User: The target is a DUF2158 domain-containing protein from Alphaproteobacteria, possibly a single domain of it: MDATEFKPGDLVRVKSGGPIMTVEQVGKTAMLEEDAVWCVWFEKVGNKQVAQKDTFAPVVLEKAEKPRAAFSVGVVRA

The starting binder is a nanobody: QVQLVESGGGLVQAGGSLRLSCAASGRISSRYELGWFRQAPGKEREIVGAIGWGNGRTYYADSVRGRVTISRDYAQNTVYLQMNSLKPEDTAVYYCAAIDTRIPVPPPDRYPEPYWGQGTQVTVSS

Here is the predicted structure of the unmutated complex.
């Protein structure tokens, strides 16, 4: 899997866990020209939600889905 | 905010060696790439090589491959360019540059500039 798998606007996450992120851009880094996926998300820092951005190698990311607002996990257990 | 100051330039005989230093002031995250560029008289600025501040991976231009080594020192917040077997064609002003790779390369009308140092002259005499 390489950077061509992702597009701006995709929802993604790190395969091992973490927040859902939005892909801002796909490309290569400026000097080393390494494949990169630029992502943005929000993170709670103290009492504030802070916008975060970072670069990820494509191989660590997977497509993700936005959580449904109308359904709460753990409401009923069998 | 990053400020970069190069040092170590000077006059050297062909076949000699020089080590350039690029001292950074300000915070450098693991997501920065730092590079060395040079500009000879009448030529455009060209990359010599680069290093990832966090991962330590390096890139070297073909014109200098095998003759230069880029290294970093976290404690001194400094990147070095070791140049060996210098040739007269290596004569140029050498610049250090830093870029935060968390900022993507935007469309042509809007892109971040690297932080640039002031440059240091290297002159290789025959």
């Amino acid at each position: 899997m390489d950077a061509t798998e992702f597009k701006p606007g995709d929802l993604v996450r790190v395969k091992s866990g973490g927040p859902i992120m939005t892909v801002e851009q796909v490309g290569k880094t400026a000097m080393l020209e390494e494949d990169a996926v630029w992502c943005v998300w929000f993170e709670k820092v103290g009492n504030k939600q802070v916008a975060q951005k970072d670069t990820f190698a494509p191989v660590v990311l997977e497509k993700a889905e936005k959580p449904r607002a109308a359904f709460s996990v753990g409401v009923v257990r069998a | 905010q990053v400020q970069l100051v190069e040092s170590g330039g000077g006059l050297v005989q062909a076949g000699g060696s020089l080590r350039l230093s690029c001292a950074a002031s300000g915070r450098i995250s693991s997501r920065y790439e730092l590079g060395w560029f040079r500009q000879a008289p009448g030529k455009e600025r060209e990359i010599v090589g680069a290093i990832g501040w966090g991962n330590g991976r390096t890139y070297y231009a073909d014109s200098v491959r095998g003759r230069v080594t880029i290294s970093r020192d976290y404690a001194q917040n400094t990147v070095y360019l070791q140049m060996n077997s210098l040739k007269p064609e290596d004569t140029a002003v050498y610049y250090c540059a830093a870029i935060d790779t968390r900022i993507p390369v935007p469309p042509p009308d809007r892109y971040p500039e690297p932080y640039w140092g002031q440059g240091t002259q290297v002159t290789v005499s025959s």

Where do they meet?

Reply: The site combines a target loop, K28 through L32, with target strand residues E24, Q25, E34, W38, D54 and T55. Numbering is sequential along each chain, with no antibody scheme. All structures here are modeled, so every effect on binding is a prediction rather than a measurement.

The binder surrounds target M31 with E33, F37, A50 and I99. Its R31 and R57 form salt bridges with target D54 and E34, respectively, while CDR3 lies along target Q25, T29 and W38. Each step is compared with the incumbent, the best design so far.

User: What happens with E33T+T101G?

Reply: Predicted binding is reduced, so the starting design stays. E33 in CDR1 hydrogen-bonds to target T29 and the backbone of target M31 and L32. T101 in CDR3 rests against target T29 and makes a backbone hydrogen bond to target W38. The variant cannot be placed reliably, but threonine may fall short of the loop, and glycine may loosen CDR3.

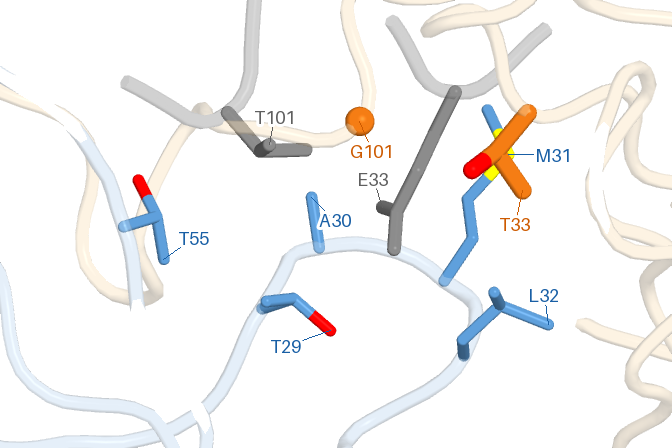
E33T+T101G, with old side chains gray, new ones orange, and target T29, A30, M31, L32 and T55 blue. In every panel, a dashed line is a polar contact in that particular model; the text goes by what most predictions agree on, which may be fewer bonds.

User: And T101I+R102M?

Reply: The pair is predicted to be tolerated, and the incumbent stays. Isoleucine preserves the contact with target T29 and the backbone bond to target W38, suggesting that the threonine hydroxyl is dispensable. Residue 102 trades target D54 for target K53, and binder R31 stops packing against D54.

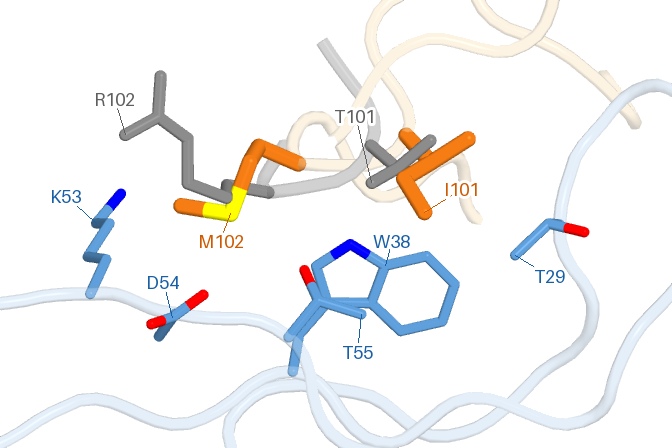
T101I+R102M beside target T29, W38, K53 and D54.

User: What about A50K+R57K in CDR2?

Reply: Predicted affinity decreases sharply, and neither edit is kept. A50 sits against target M31, while R57 pairs with target E34. No dependable pose emerges. A long, charged lysine beside the methionine seems the likelier problem, since the edit at 57 conserves the charge.

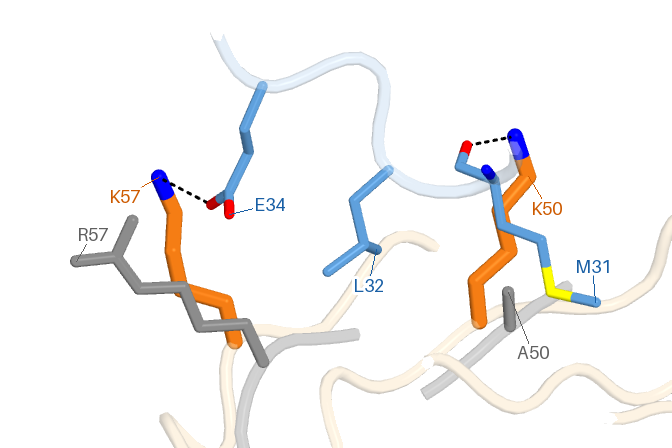
A50K+R57K with target M31, L32 and E34.

User: How does E33Y+R57W+I103V+P104Y fare?

Reply: Predicted binding is much weaker, so the incumbent holds. Aromatic rings replace the glutamate that bonds to the target loop, the arginine paired with target E34, and the proline against target Q25 and W38. I103 only grazes W38. Lost polar bonds and crowding are plausible causes, but the variant's placement is uncertain.

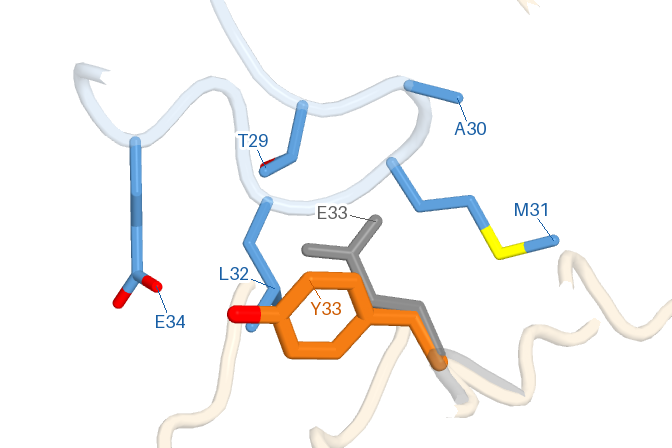
E33Y, overlaid on the earlier design's pose, near target T29, M31, L32 and E34.

User: What does R31K+R110P do?

Reply: Predicted binding is improved, and both edits enter the incumbent. In CDR1, lysine gives up arginine's packing against target D54 but keeps the salt bridge and adds a hydrogen bond to the backbone of target T55. That bond may explain the gain. Residue 110 has no stable target contact before or after, although proline could help by stiffening CDR3.

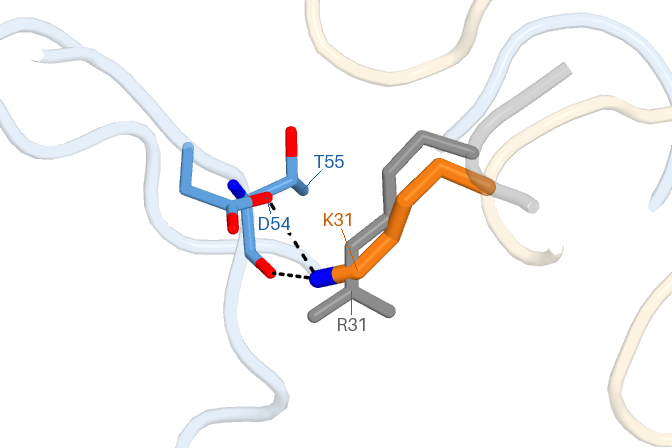
R31K beside target D54 and T55.

User: From there, what about T58L+P104W?

Reply: Predicted binding is essentially unchanged, and the edits are left behind. Either residue at 58 only brushes target L32. Tryptophan at 104 retains target Q25 and W38 and reaches target E24, but binder T101 loses its backbone bond to target T55, and binder V105 leaves target A30. The gains and losses may cancel.

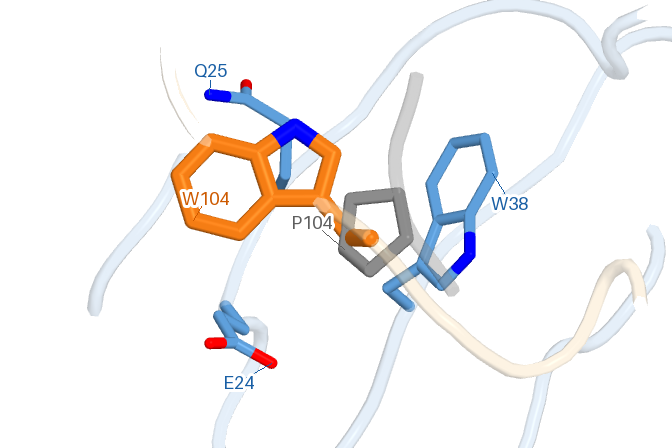
P104W with target E24, Q25 and W38.

User: And two histidines, R57H+R102H?

Reply: They are predicted to be tolerated, without displacing the incumbent. H57 replaces the salt bridge to target E34 with a hydrogen bond and close contact. H102 keeps the backbone bond to target W38 and stays against target D54, now hydrogen-bonding to it. Hydrogen bonds may serve about as well as full charges at these positions.

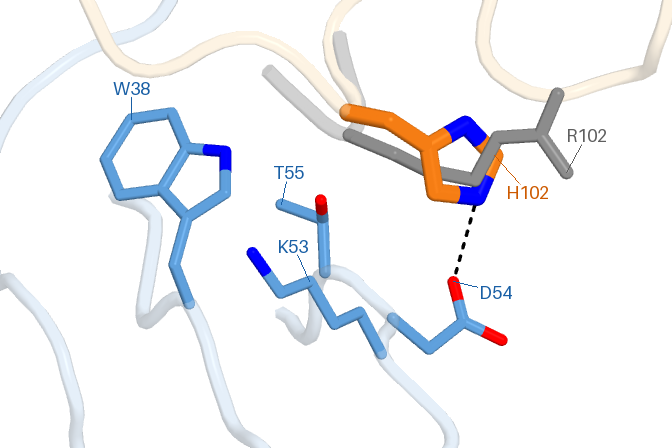
R102H among target W38, K53, D54 and T55.

User: What follows from K31E+G35R?

Reply: Predicted affinity is far lower, and the pair is dropped. K31 pairs with target D54, which glutamate would tend to repel. G35 lies just within reach of target M31, where arginine may not fit. Without a trustworthy pose, both explanations remain inferences.

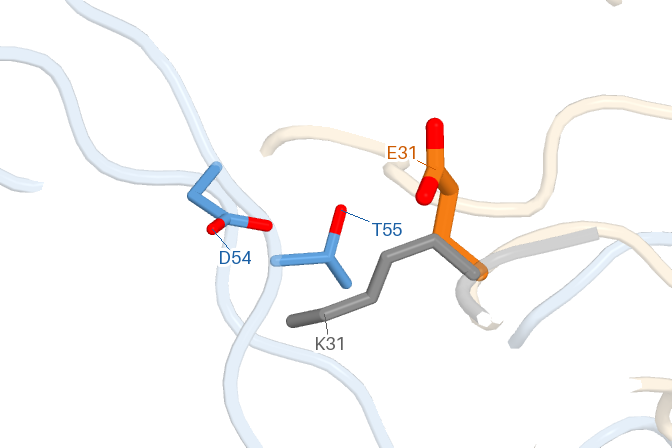
K31E, superimposed on the earlier design's pose, with target D54 and T55.

User: What about G35R+I99S?

Reply: This step is predicted to be severely damaging and is not kept. In the incumbent, I99 covers target A30 and M31, and the variant has no convincing placement. Serine would remove nonpolar surface, while arginine again brings bulk and charge toward the methionine.

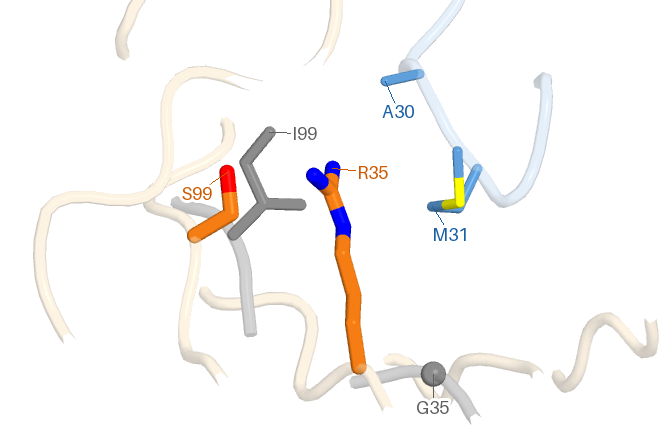
G35R+I99S near target A30 and M31.

User: How about G35L+G52D+R57Y+P104M?

Reply: Predicted binding is greatly reduced, leaving the incumbent in place. The two glycines skim target M31 and L32, so larger residues may crowd the loop. Tyrosine cannot reproduce the salt bridge to target E34, and methionine replaces the rigid proline against target Q25 and W38. The modeled complex is too uncertain to separate these effects.

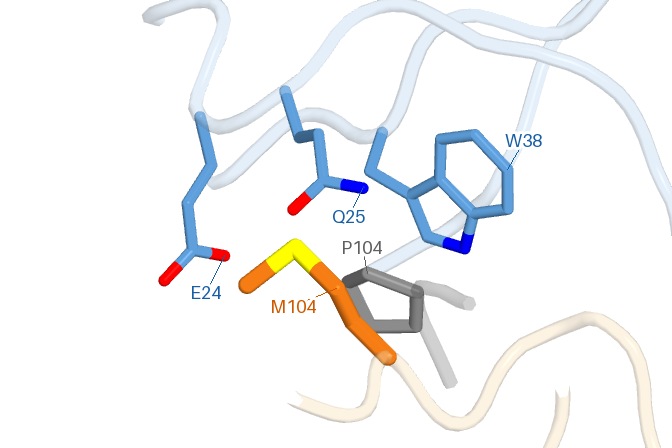
P104M beside target E24, Q25 and W38.

User: And E33K+T58G+I99L+Y111S?

Reply: Predicted affinity decreases steeply, so nothing carries forward. Lysine cannot accept hydrogen bonds from the target loop as E33 can, and leucine reshapes the surface against target A30 and M31. Binder T58 and Y111 have little lasting target contact in this incumbent. The charge reversal is a reasonable suspect, though no reliable pose confirms it.

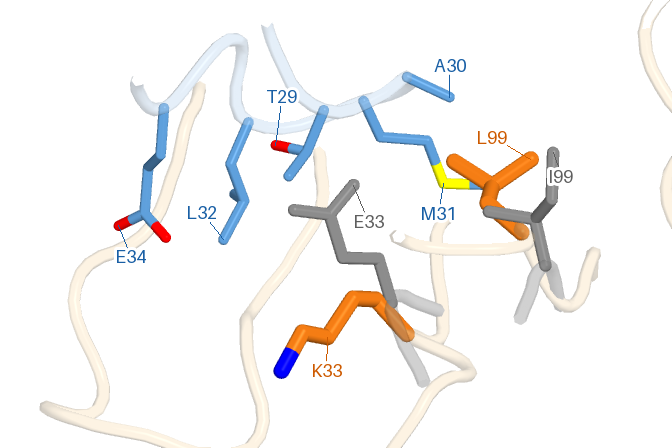
E33K+I99L, laid over the earlier design's pose, with target T29, A30, M31, L32 and E34.

User: What does L34V+A50Y+R57S+P110Y give?

Reply: Predicted binding is weaker, and the incumbent remains. Y50 reaches target L32 as well as M31, and binder E33 and W53 gain loop contacts. However, framework F37 loses target M31, and S57 offers target E34 a hydrogen bond in place of a salt bridge. Binder positions 34 and 110 stay peripheral. The losses apparently outweigh the additions.

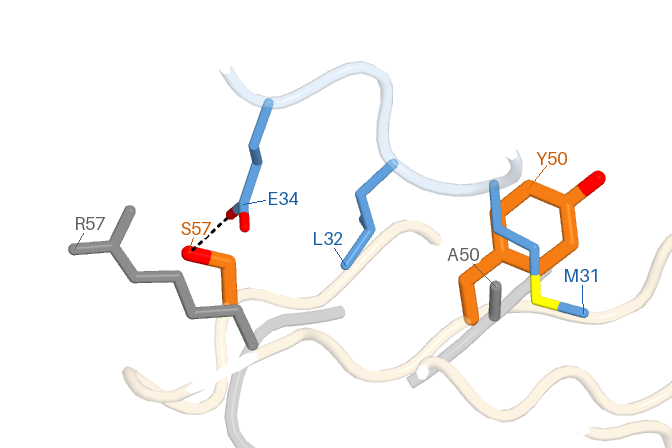
A50Y+R57S around target M31, L32 and E34.

User: What about I99L+T101L+I103V+P110R, all in CDR3?

Reply: Predicted affinity is lower, so these are set aside. L99 keeps target A30 but loses target M31, suggesting that isoleucine's branching matters. L101 preserves the threonine's contacts, V103 still grazes target W38, and R110 makes no lasting contact. Binder V105 also loses target A30, and removing the proline could contribute.

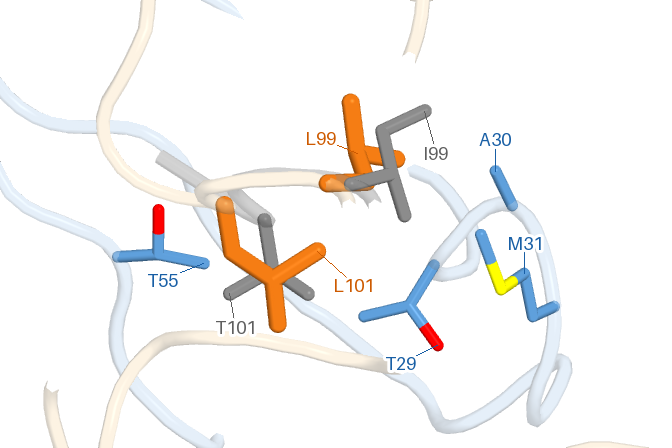
T101L+I99L with target T29, A30, M31 and T55.

User: How does K31N+T58Y compare?

Reply: It is predicted to be damaging and is not adopted. The shorter, neutral asparagine hardly reaches target D54, losing both the salt bridge and the bond to the target T55 backbone. Residue 58 remains marginal to target L32, so position 31 is the likelier cause.

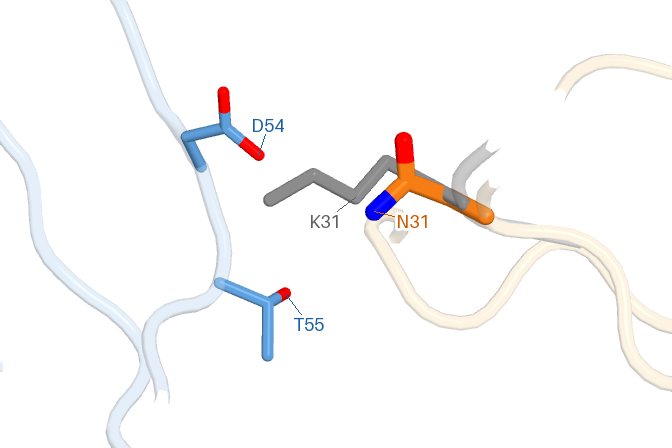
K31N next to target D54 and T55.

User: And G35N+A50Y+R57M+V105Y?

Reply: Predicted binding is reduced, and the incumbent stands. The binder shifts on the target. Residue 105 exchanges its backbone bond to target Q25 for one to target K28, and binder W53 gains target T29, A36 and T55. Y50 still meets target M31, but N35 and M57 have no steady partner. Binder K31 loses target D54 and T55, and binder E33 loses its bond to target T29. The new contacts seem a poor substitute for those polar anchors.

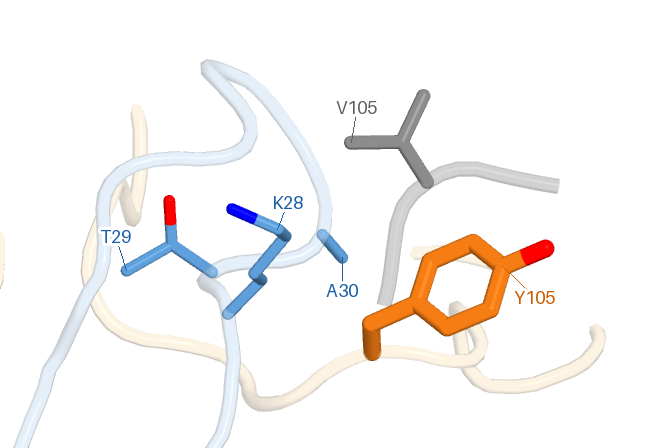
V105Y near target K28, T29 and A30, with the old binder overlaid on the new pose.

User: What happens with Y32F+R57K+V105P+P108D?

Reply: Predicted affinity increases, and all four edits join the incumbent. P105 keeps the backbone bond to target Q25 and leans on target W38 instead of A30. Proline suits aromatic faces and may steady CDR3, though its effect is not isolated. Binder positions 32 and 108 make no persistent contact. K57 retains the salt bridge to target E34, which points toward A50K as the trouble in A50K+R57K.

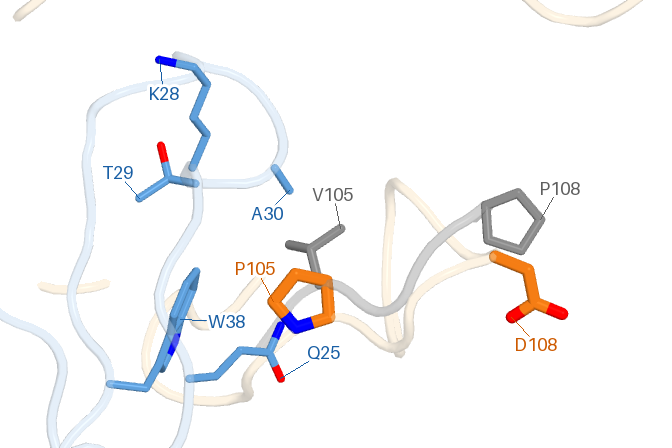
V105P+P108D with target Q25, K28, T29, A30 and W38.

User: What about I51T+N55Q+I99H+P105I?

Reply: Predicted binding is weaker, so none is retained. H99 loses target M31, as does binder I47, and Q55 gives up the asparagine's hydrogen bond to target E34. I105 preserves the proline's contacts and adds target A30, while residue 51 stays marginal. Poorer enclosure of the methionine may be responsible.

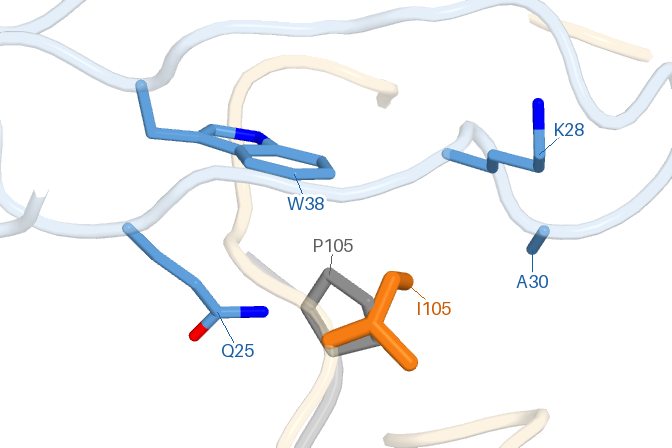
P105I beside target Q25, K28, A30 and W38.

User: How does G52S+N55S+P106N+P110M fare?

Reply: The combination is predicted to be advantageous and becomes the incumbent. The edited residues explain little: S52 still skims target L32, S55 loses the bond to target E34, N106 only brushes target Q25, and M110 loses a faint touch on target A30.

Elsewhere, binder K57 gains target L32, and binder Y111 gains target T29 and a hydrogen bond to the target K28 backbone. Binder I47 and Y111 both leave target M31. The benefit may come indirectly, through loop rearrangement.

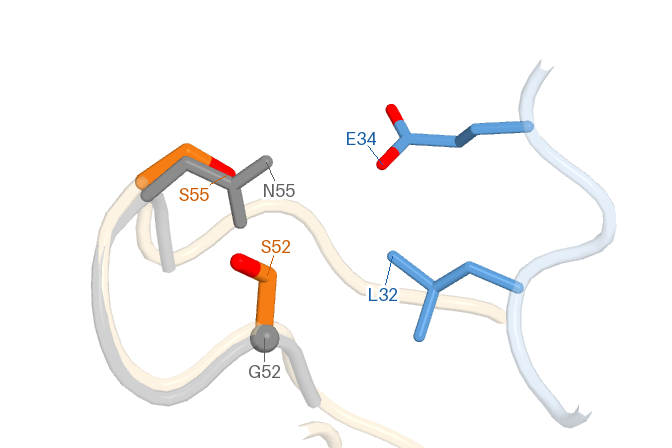
N55S+G52S near target L32 and E34.

User: And K31R+E33D+K57E+Y111L?

Reply: Predicted affinity is much lower, and the incumbent is kept. D33 still touches target M31 and L32 but loses the loop hydrogen bonds, probably because it is shorter. E57 faces target E34 with a like charge. R31 keeps the salt bridge but loses the bond to target T55, and L111 retains only target A30. Binder I99 loses that alanine, and new loop contacts from binder I47 and Y59 evidently fail to compensate.

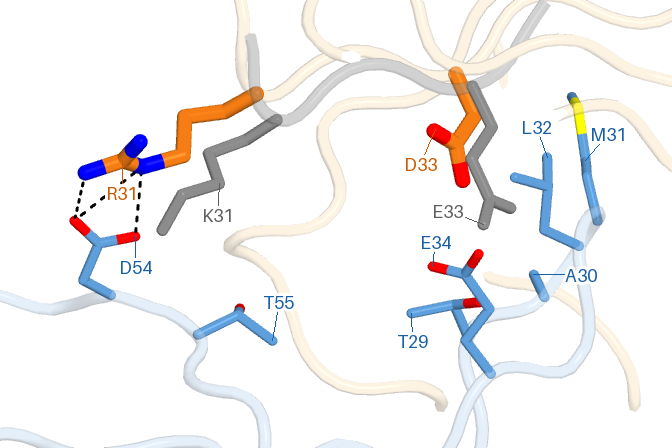
E33D+K31R with target T29, M31, L32, E34, D54 and T55.

User: Which design is best overall?

Reply: The one carrying R31K+Y32F+G52S+N55S+R57K+V105P+P106N+P108D+R110M. Its predicted binding is much stronger than the starting design's, and its interface is modeled with confidence.

Its sequence is: QVQLVESGGGLVQAGGSLRLSCAASGRISSKFELGWFRQAPGKEREIVGAISWGSGKTYYADSVRGRVTISRDYAQNTVYLQMNSLKPEDTAVYYCAAIDTRIPPNPDDMYPEPYWGQGTQVTVSS

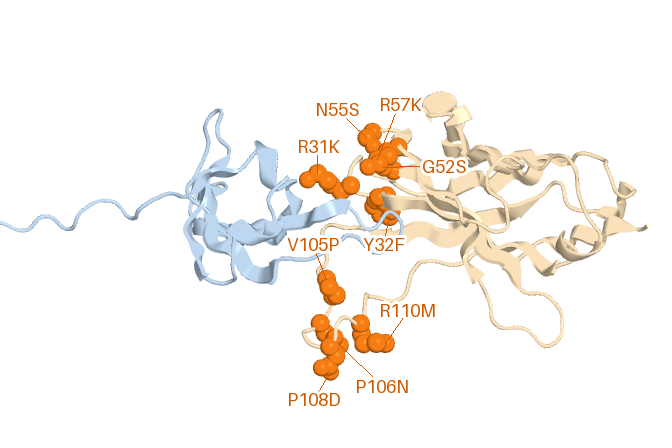
The final complex, with the target pale blue, the binder pale orange, and side chains that differ from the start as orange spheres.

User: What does this target want from a binder?

Reply: The predictions favor a snug nonpolar pocket for target M31, made from binder F37, a small A50 and a branched I99, with glycine left at 35. Binder E33 supplies the reach and hydrogen-bond acceptors for the target loop, despite lying near the acidic target E34.

They also favor positive partners for the target's acids: binder K31 for D54, and lysine or arginine at 57 for E34, where histidine appears tolerated. In CDR3, binder T101 and P105 provide backbone bonds to the target strands, P104 and P105 lie against target W38, and Y111 holds target K28 through A30. Binder positions 101, 102 and 104 appear to accept some variety.

Because the edits come in groups, these preferences are inferences. On that basis, the predictions favor avoiding acids at binder 31 and 57, replacements for E33 or I99, bulk at 35 or 50, and extra contacts gained at the expense of the polar anchors.